A nanobody against a tail completion protein

The target is a tail completion protein, or possibly one domain of it. Its binding site combines helices, strands and connecting loops, with both hydrophobic patches and acidic side chains.

Target sequence: MIKNQEETTLYKLLNAFVVYGDENFQINSTVIGPTEEMDVEKMDASLFPILFINPSTASIDKGEADISIELIIATLQPNDLKSRTYVLSNMFYVMKDIIALGHNHAYDDTKFIPRCTMELPVSLDPFTARFENMLVGWSTQLTFGVDNTNDVCLIPMS

Starting nanobody: QVQLQESGGGSVQAGGSLRLSCVASGSSFIFLNMDWYRQAPGKQRELVAGIFFGGDTDYGDFVKGRFTISRDNAKNTVYLQMDSLKPEDTAVYYCAASRFRGKPRKNDYWGHGTQVTVSS

The two are predicted to dock like this:
């Protein structure tokens, strides 16, 4: 049973990616939660590039859990195709760096994400017509395997 | 939408303590980054303290260890413990929140404020 929601593996994973985004100089803001709740037309341009961090799915089997999160790196749609190509390329490398941090910290992080293993390979999907055609970027799903026997990284059992 | 309501303000002698509370209503409190700001008459609003989703905190330079921000996610509440109060801490204190952790800092939701008065 979970005794403290701030100590759950999902909470720790979400916070880790918030911190990775905040520490990346090419990312101006991070946000957790469903992207359909965002009104992109009303968002200040200074928020971009933005890292969206969405809890996705979870599965539980015999003392193990898989937790998936969706990451979306996005910025404002440029006016021309050459600029779009440069933006997509830059956003790909920003996302690659974030993914690498998640992978490395799943093994080495002293911030209580022990026994979390990020599953590979990771696929990135580009977009250029998302969020009412205002944003371009990349989307990915990251899945973390969690061994929750005798571990402080507990997940809720319903 | 998020609504914020401050409480705990009042008058206190220099050297005293106050604890401000801000209760948030609406969805997704656990995902919010929460701040306290203050504004004295004729001055610009300034950051007092902030607490991010994961518990990281930051403080305005003038705080110098006198104030502590904390959050209770089960009660949808953020607190500001203010110790060693000085007359220059007299201001209206505002709770603020955002789902974005941005550079620069920006808040989408604001409370109505609570008055803190510190007399010599």
């Amino acid at each position: 049973m979970i005794k403290n929601q701030e100590e759950t593996t999902l909470y720790k994973l979400l916070n880790a990616f918030v911190v990775y985004g905040d520490e990346n100089f090419q990312i101006n803001s991070t946000v957790i939660g469903p992207t359909e709740e965002m009104d992109v037309e009303k968002m200040d341009a200074s928020l971009f590039p933005i890292l969206f961090i969405n809890p996705s799915t979870a599965s539980i089997d015999k003392g193990e859990a898989d937790i998936s999160i969706e990451l979306i790196i996005a910025t404002l749609q440029p006016n021309d195709l050459k600029s779009r190509t440069y933006v997509l390329s830059n956003m790909f490398y920003v996302m690659k760096d974030i993914i690498a941090l998640g992978h490395n910290h799943a093994y080495d992080d002293t911030k209580f994400i022990p026994r979390c293993t990020m599953e590979l390979p990771v696929s990135l999907d580009p977009f250029t017509a998302r969020f009412e055609n205002m944003l371009v970027g990349w989307s990915t799903q990251l899945t973390f395997g969690v061994d929750n026997t005798n571990d402080v990284c507990l997940i809720p059992m319903s | 939408q998020v609504q914020l309501q401050e409480s705990g303000g009042g008058s206190v002698q220099a050297g005293g303590s106050l604890r401000l509370s801000c209760v948030a209503s609406g969805s997704s409190f656990i995902f919010l980054n929460m701040d306290w700001y203050r504004q004295a008459p004729g001055k610009q609003r300034e950051l007092v303290a902030g607490i991010f989703f994961g518990g990281d905190t930051d403080y305005g330079d003038f705080v110098k260890g006198r104030f502590t921000i904390s959050r209770d996610n089960a009660k949808n509440t953020v607190y500001l413990q203010m110790d060693s109060l000085k007359p220059e801490d007299t201001a209206v204190y505002y709770c603020a929140a955002s789902r974005f952790r941005g550079k620069p800092r920006k808040n989408d939701y604001w409370g109505h404020g609570t008055q803190v008065t510190v007399s010599s």

Residues are numbered sequentially along each chain, not by an antibody scheme. All structures and binding effects here are computed, and none is measured in a laboratory. Each step modifies the best design so far and is compared with it.

1. Could you say whether R99->W, F100->L and K103->Y, all in the binder's CDR3, are favourable changes? No, predicted binding is far worse. R99 forms a salt bridge with target E37, F100 rests in a hydrophobic pocket around V31, L47 and I50, and K103 hydrogen-bonds to the backbone of D22, N24 and I27. The variant cannot be placed reliably, and no single change can be blamed.

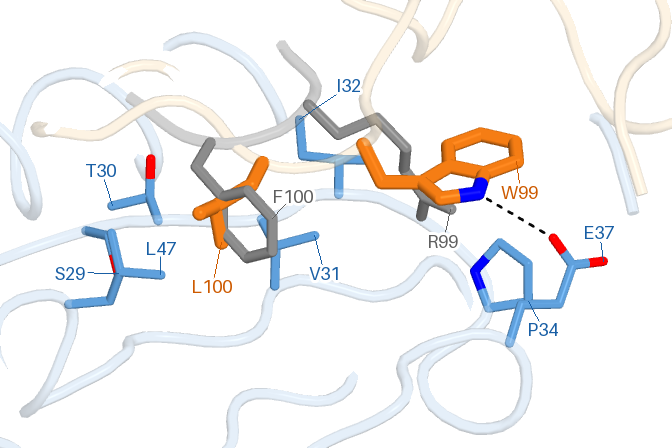
F100->L and R99->W near target V31, E37 and L47, with old side chains gray, new ones orange and target residues blue. Here and below, any dashes link polar atoms that lie close in one sampled model; a bond that most other predictions lack is treated as absent in the text.

2. Is the variant with L32->Q in CDR1, plus R99->P and K106->R in CDR3, worth pursuing? Yes, it is predicted to bind better. Q32 reaches target V18, where leucine made no steady contact. R106 preserves the salt bridge to target D44 and also leans on L47. P99 only grazes the target, so the old bridge to E37 appears dispensable. All three changes are carried forward.

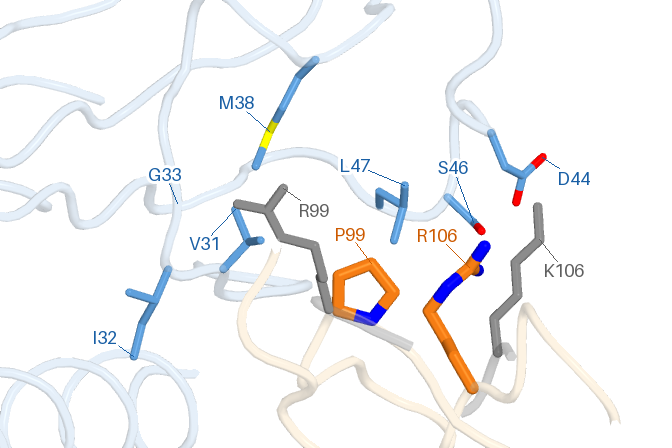
R99->P and K106->R with target I32, D44 and L47.

3. Would we regret ordering R101->E, K103->R and R106->L? Probably, since modelled binding is far worse. Binder R101 and R106 pair with target D22 and D44. Glutamate would bring like charges together, leucine cannot form a salt bridge, and arginine may not suit K103's backbone partners. These are inferences, as no dependable pose emerges.

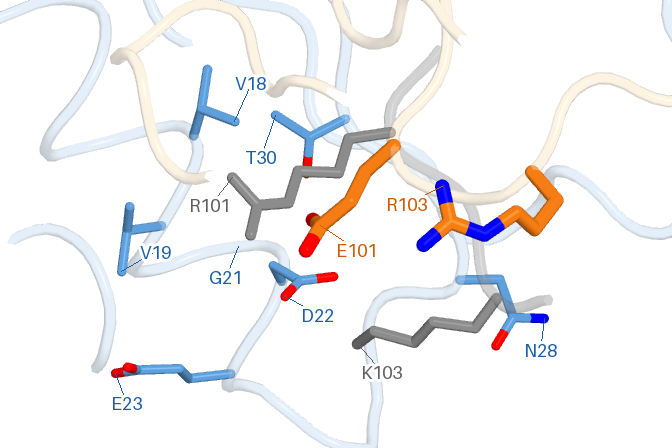
R101->E and K103->R, laid onto the earlier pose, near target D22 and N28.

4. Would G55->R in CDR2, with P99->S and K103->M, alter the binder's grip? Yes, the prediction is a much weaker hold, with no trustworthy placement. G55 and P99 only brush the target, whereas K103 donates hydrogen bonds to its backbone. Methionine has similar reach but no amino group, which is one plausible cause.

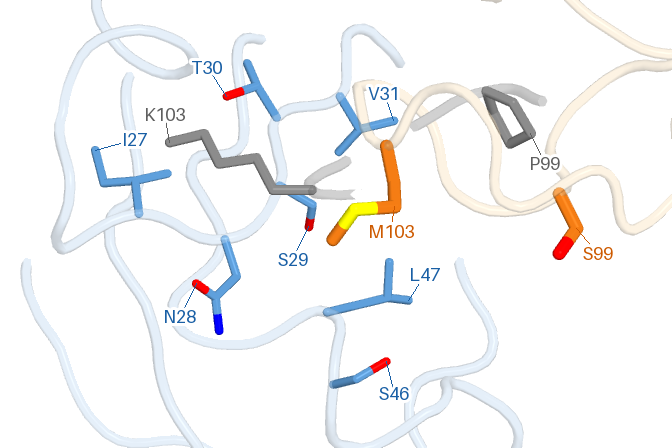
K103->M and P99->S, laid onto the earlier pose, near target I27, N28 and V31.

5. Are F53->I and G54->N in CDR2, with R101->P, favourable? No, computed binding falls sharply and the pose becomes uncertain. F53 lies against target Y11, N15 and I32, and G54's backbone bonds to N15. Proline at 101 removes both the charge facing target D22 and a backbone NH that could pair with T30.

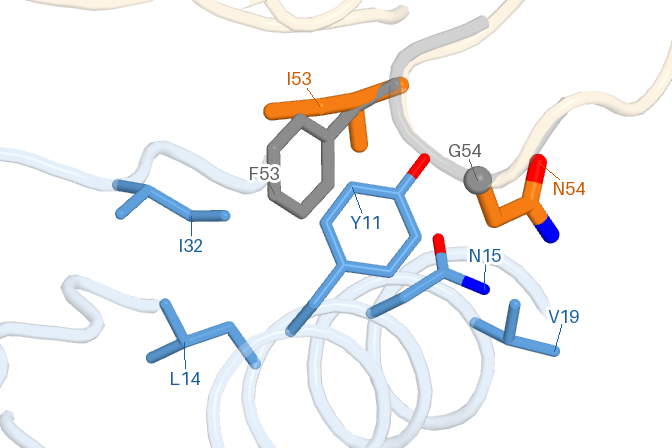
F53->I and G54->N, laid onto the earlier pose, near target Y11, N15 and I32.

6. Is F100->W alone worth pursuing? No, it is expected to bind far worse. Phenylalanine fits among target V31, M43, L47 and I50, while the tryptophan variant finds no convincing pose. The larger ring may simply be too big for this pocket.

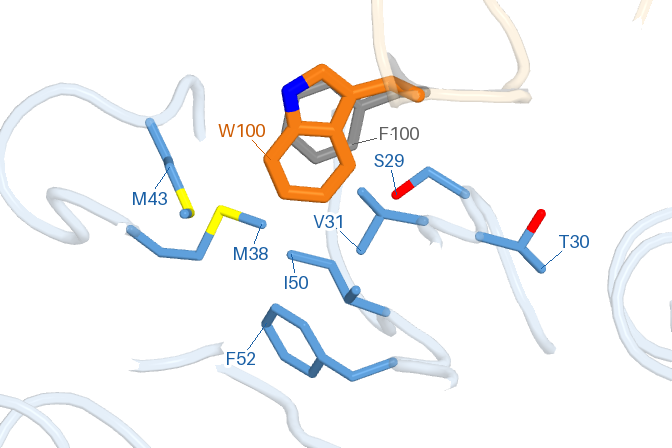
F100->W with target V31, M43 and I50.

7. Would we regret ordering F100->H? Probably, for predicted binding is far worse. Histidine still touches target V31, M43 and L47 but loses I50, and binder P99 now settles against V31. A smaller, more polar ring seems a poorer match for the pocket, at least with these neighbours.

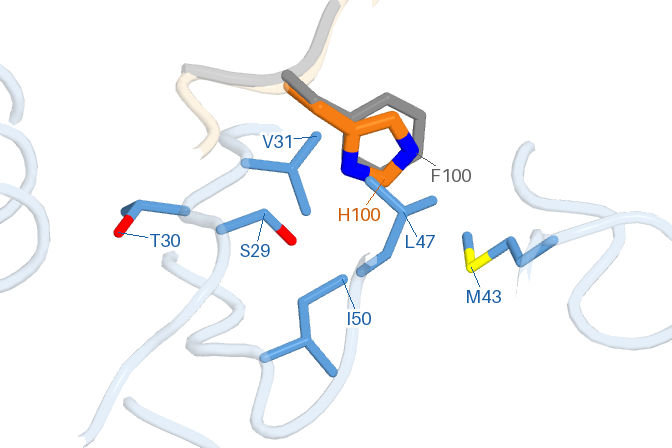
F100->H with target V31, M43, L47 and I50.

8. Would F100->H affect the grip if joined by Q32->L and G102->S? No, modelled binding stays about the same. H100 again misses target I50, and L32 gives up V18, but S102 rests on target S29, which glycine hardly reached. The accompanying changes evidently offset the histidine, perhaps through that new contact. None is carried forward from this step.

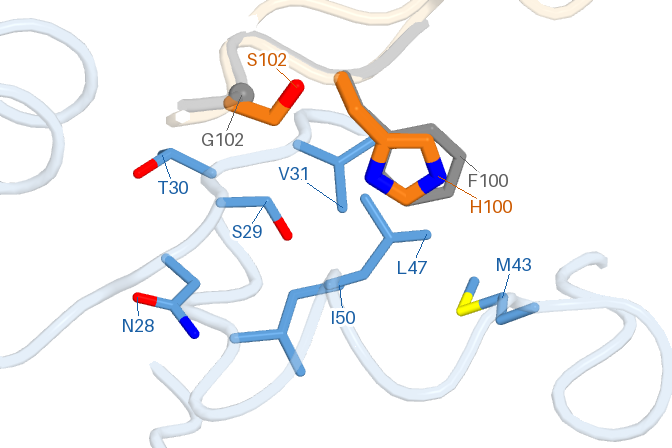
F100->H and G102->S with target S29, V31 and L47.

9. Could you say whether F53->L, R101->E and K103->P are favourable? They are not: predicted binding is far worse, without a reliable pose. The binder trades away its ring beside target Y11 and sets an acid where R101 met D22. Proline also lacks K103's amino group and may disrupt its backbone pairing with target N28.

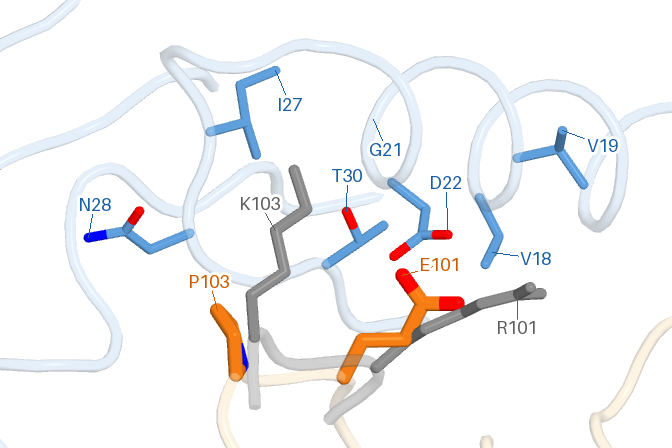
R101->E and K103->P, laid onto the earlier pose, near target D22, I27 and N28.

10. Is I30->L in CDR1, with F100->N and R106->S, worth pursuing? No, it is computed to bind far worse and cannot be positioned with confidence. I30 lies against target I32, and leucine is a mild swap. Likelier causes are the small polar asparagine in the hydrophobic pocket and the loss of the charge facing target D44.

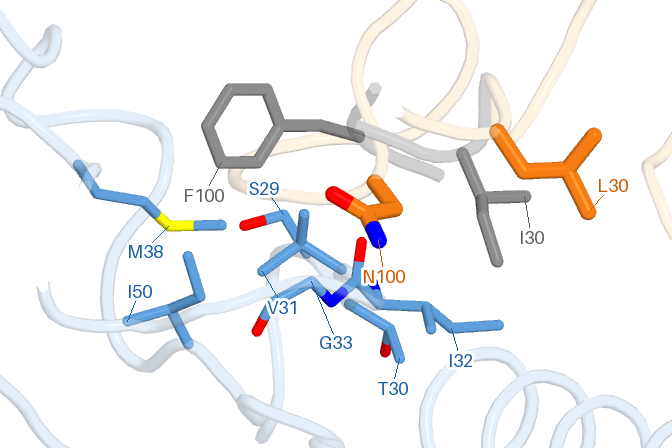
F100->N and I30->L, laid onto the earlier pose, near target V31, I32 and I50.

11. Would we regret ordering G102->T, K103->L and R106->I? Probably, as predicted binding drops steeply. The binder shifts, and none of the new residues holds a steady contact. K103's hydrogen bonds and R106's salt bridge disappear, while F100 loses target I50 and R101 loses V18. Hydrophobic side chains seem poor substitutes for these charged anchors.

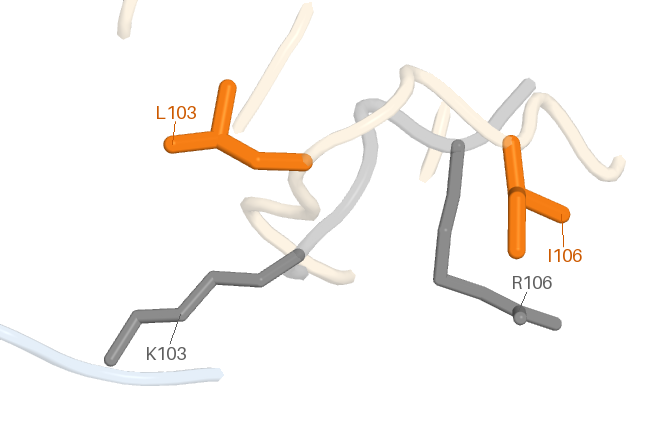
K103->L and R106->I, with the old binder laid onto the new pose.

12. Would G54->F and D56->E in CDR2, with G102->S, alter the grip? Yes, they are predicted to improve it. Where G54 offered a backbone bond to target N15, F54 spreads across Y11, L14, N15, V18 and I32, and neighbouring F53 lets go of N15 and I32. S102 meets target S29, while position 56 stays out of contact. Covering that largely hydrophobic patch may explain the gain, though no change is isolated. All three are kept.

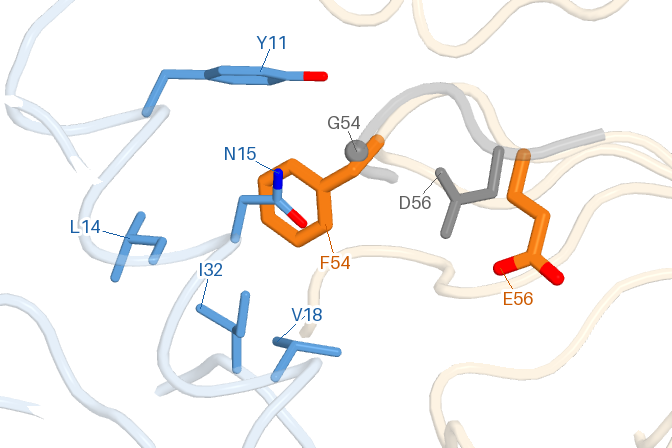
G54->F and D56->E with target Y11, L14, N15, V18 and I32.

13. Is F31->I in CDR1 a favourable change? Yes, modelled binding improves, and the change is kept. Although F31 touched target I32 in the starting design, it has no steady partner by now, and neither does isoleucine. The contacts do not explain this result.

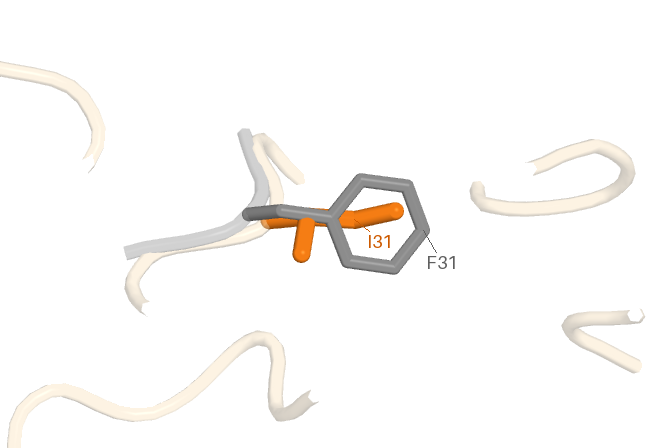
F31->I, with no target residue close enough to draw.

14. Is the S28->G, I30->L and F53->P variant worth pursuing? No, it is expected to bind far worse. L30 retains isoleucine's contacts with target I32. Glycine, however, loses S28's hydrogen bond to target E37, and proline loses F53's backbone bond and packing with Y11. F54 also slips off V18. These losses presumably outweigh F100's new contact with target M38.

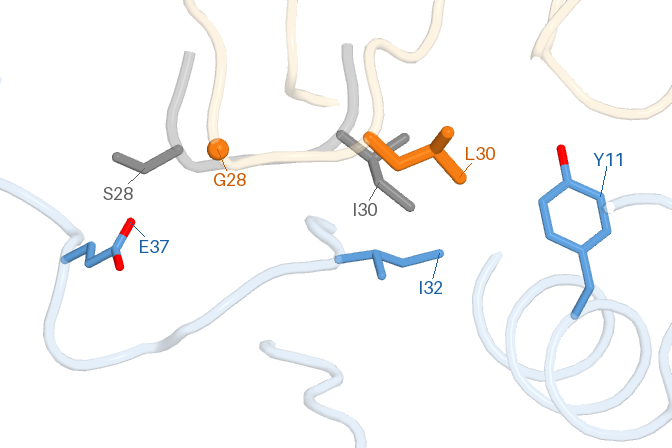
I30->L and S28->G with target Y11, I32 and E37.

15. Would we regret ordering Q32->M? Probably, because predicted binding is far worse. Glutamine only skims target V18, T30 and I32, and methionine makes no steady contact. Yet binder F29 loses target V31 and G33, and I30 loses its backbone bond to I32, although F53 regains that residue. Position 32 may influence how CDR1 sits.

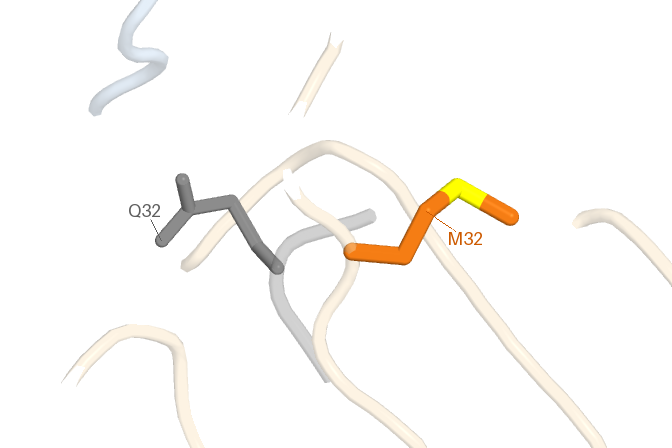
Q32->M, with the old binder laid onto the new pose.

The best design overall comes from step 13 and carries F31->I, L32->Q, G54->F, D56->E, R99->P, G102->S and K106->R. Its modelled interface is confident, and it is predicted to bind far better than the start.

Final sequence: QVQLQESGGGSVQAGGSLRLSCVASGSSFIIQNMDWYRQAPGKQRELVAGIFFFGETDYGDFVKGRFTISRDNAKNTVYLQMDSLKPEDTAVYYCAASPFRSKPRRNDYWGHGTQVTVSS

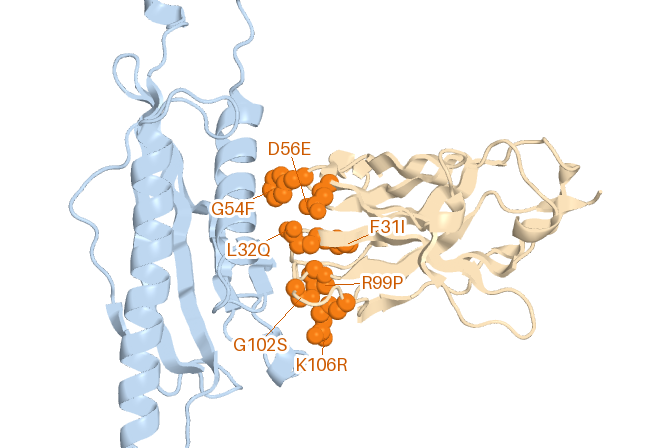
The final complex, with the target pale blue, the binder pale orange and side chains that differ from the start as orange spheres.

What, then, does this target want? In CDR3, the predictions favour phenylalanine at 100 for the pocket formed by target V31, M43, L47 and I50. Around it they favour positive side chains: R101 facing target D22, K103 bonding to the backbone of D22, N24 and I27, and R106 facing D44. Serine at 102 adds contact with target S29.

In CDR2, they favour aromatic rings at 53 and 54 against the helix bearing target Y11. In CDR1, S28 bonds to target E37, F29 covers the stretch from V31 to M38, and I30 pairs with the backbone of I32. Isoleucine at 31 and glutamine at 32 are preferred despite little direct contact.

The predictions argue against tryptophan at 100 and methionine at 32, and against histidine at 100 without compensating changes. They also discourage replacing F53 or K103, or removing the positive charge at 101 or 106, although that evidence comes only from combined changes.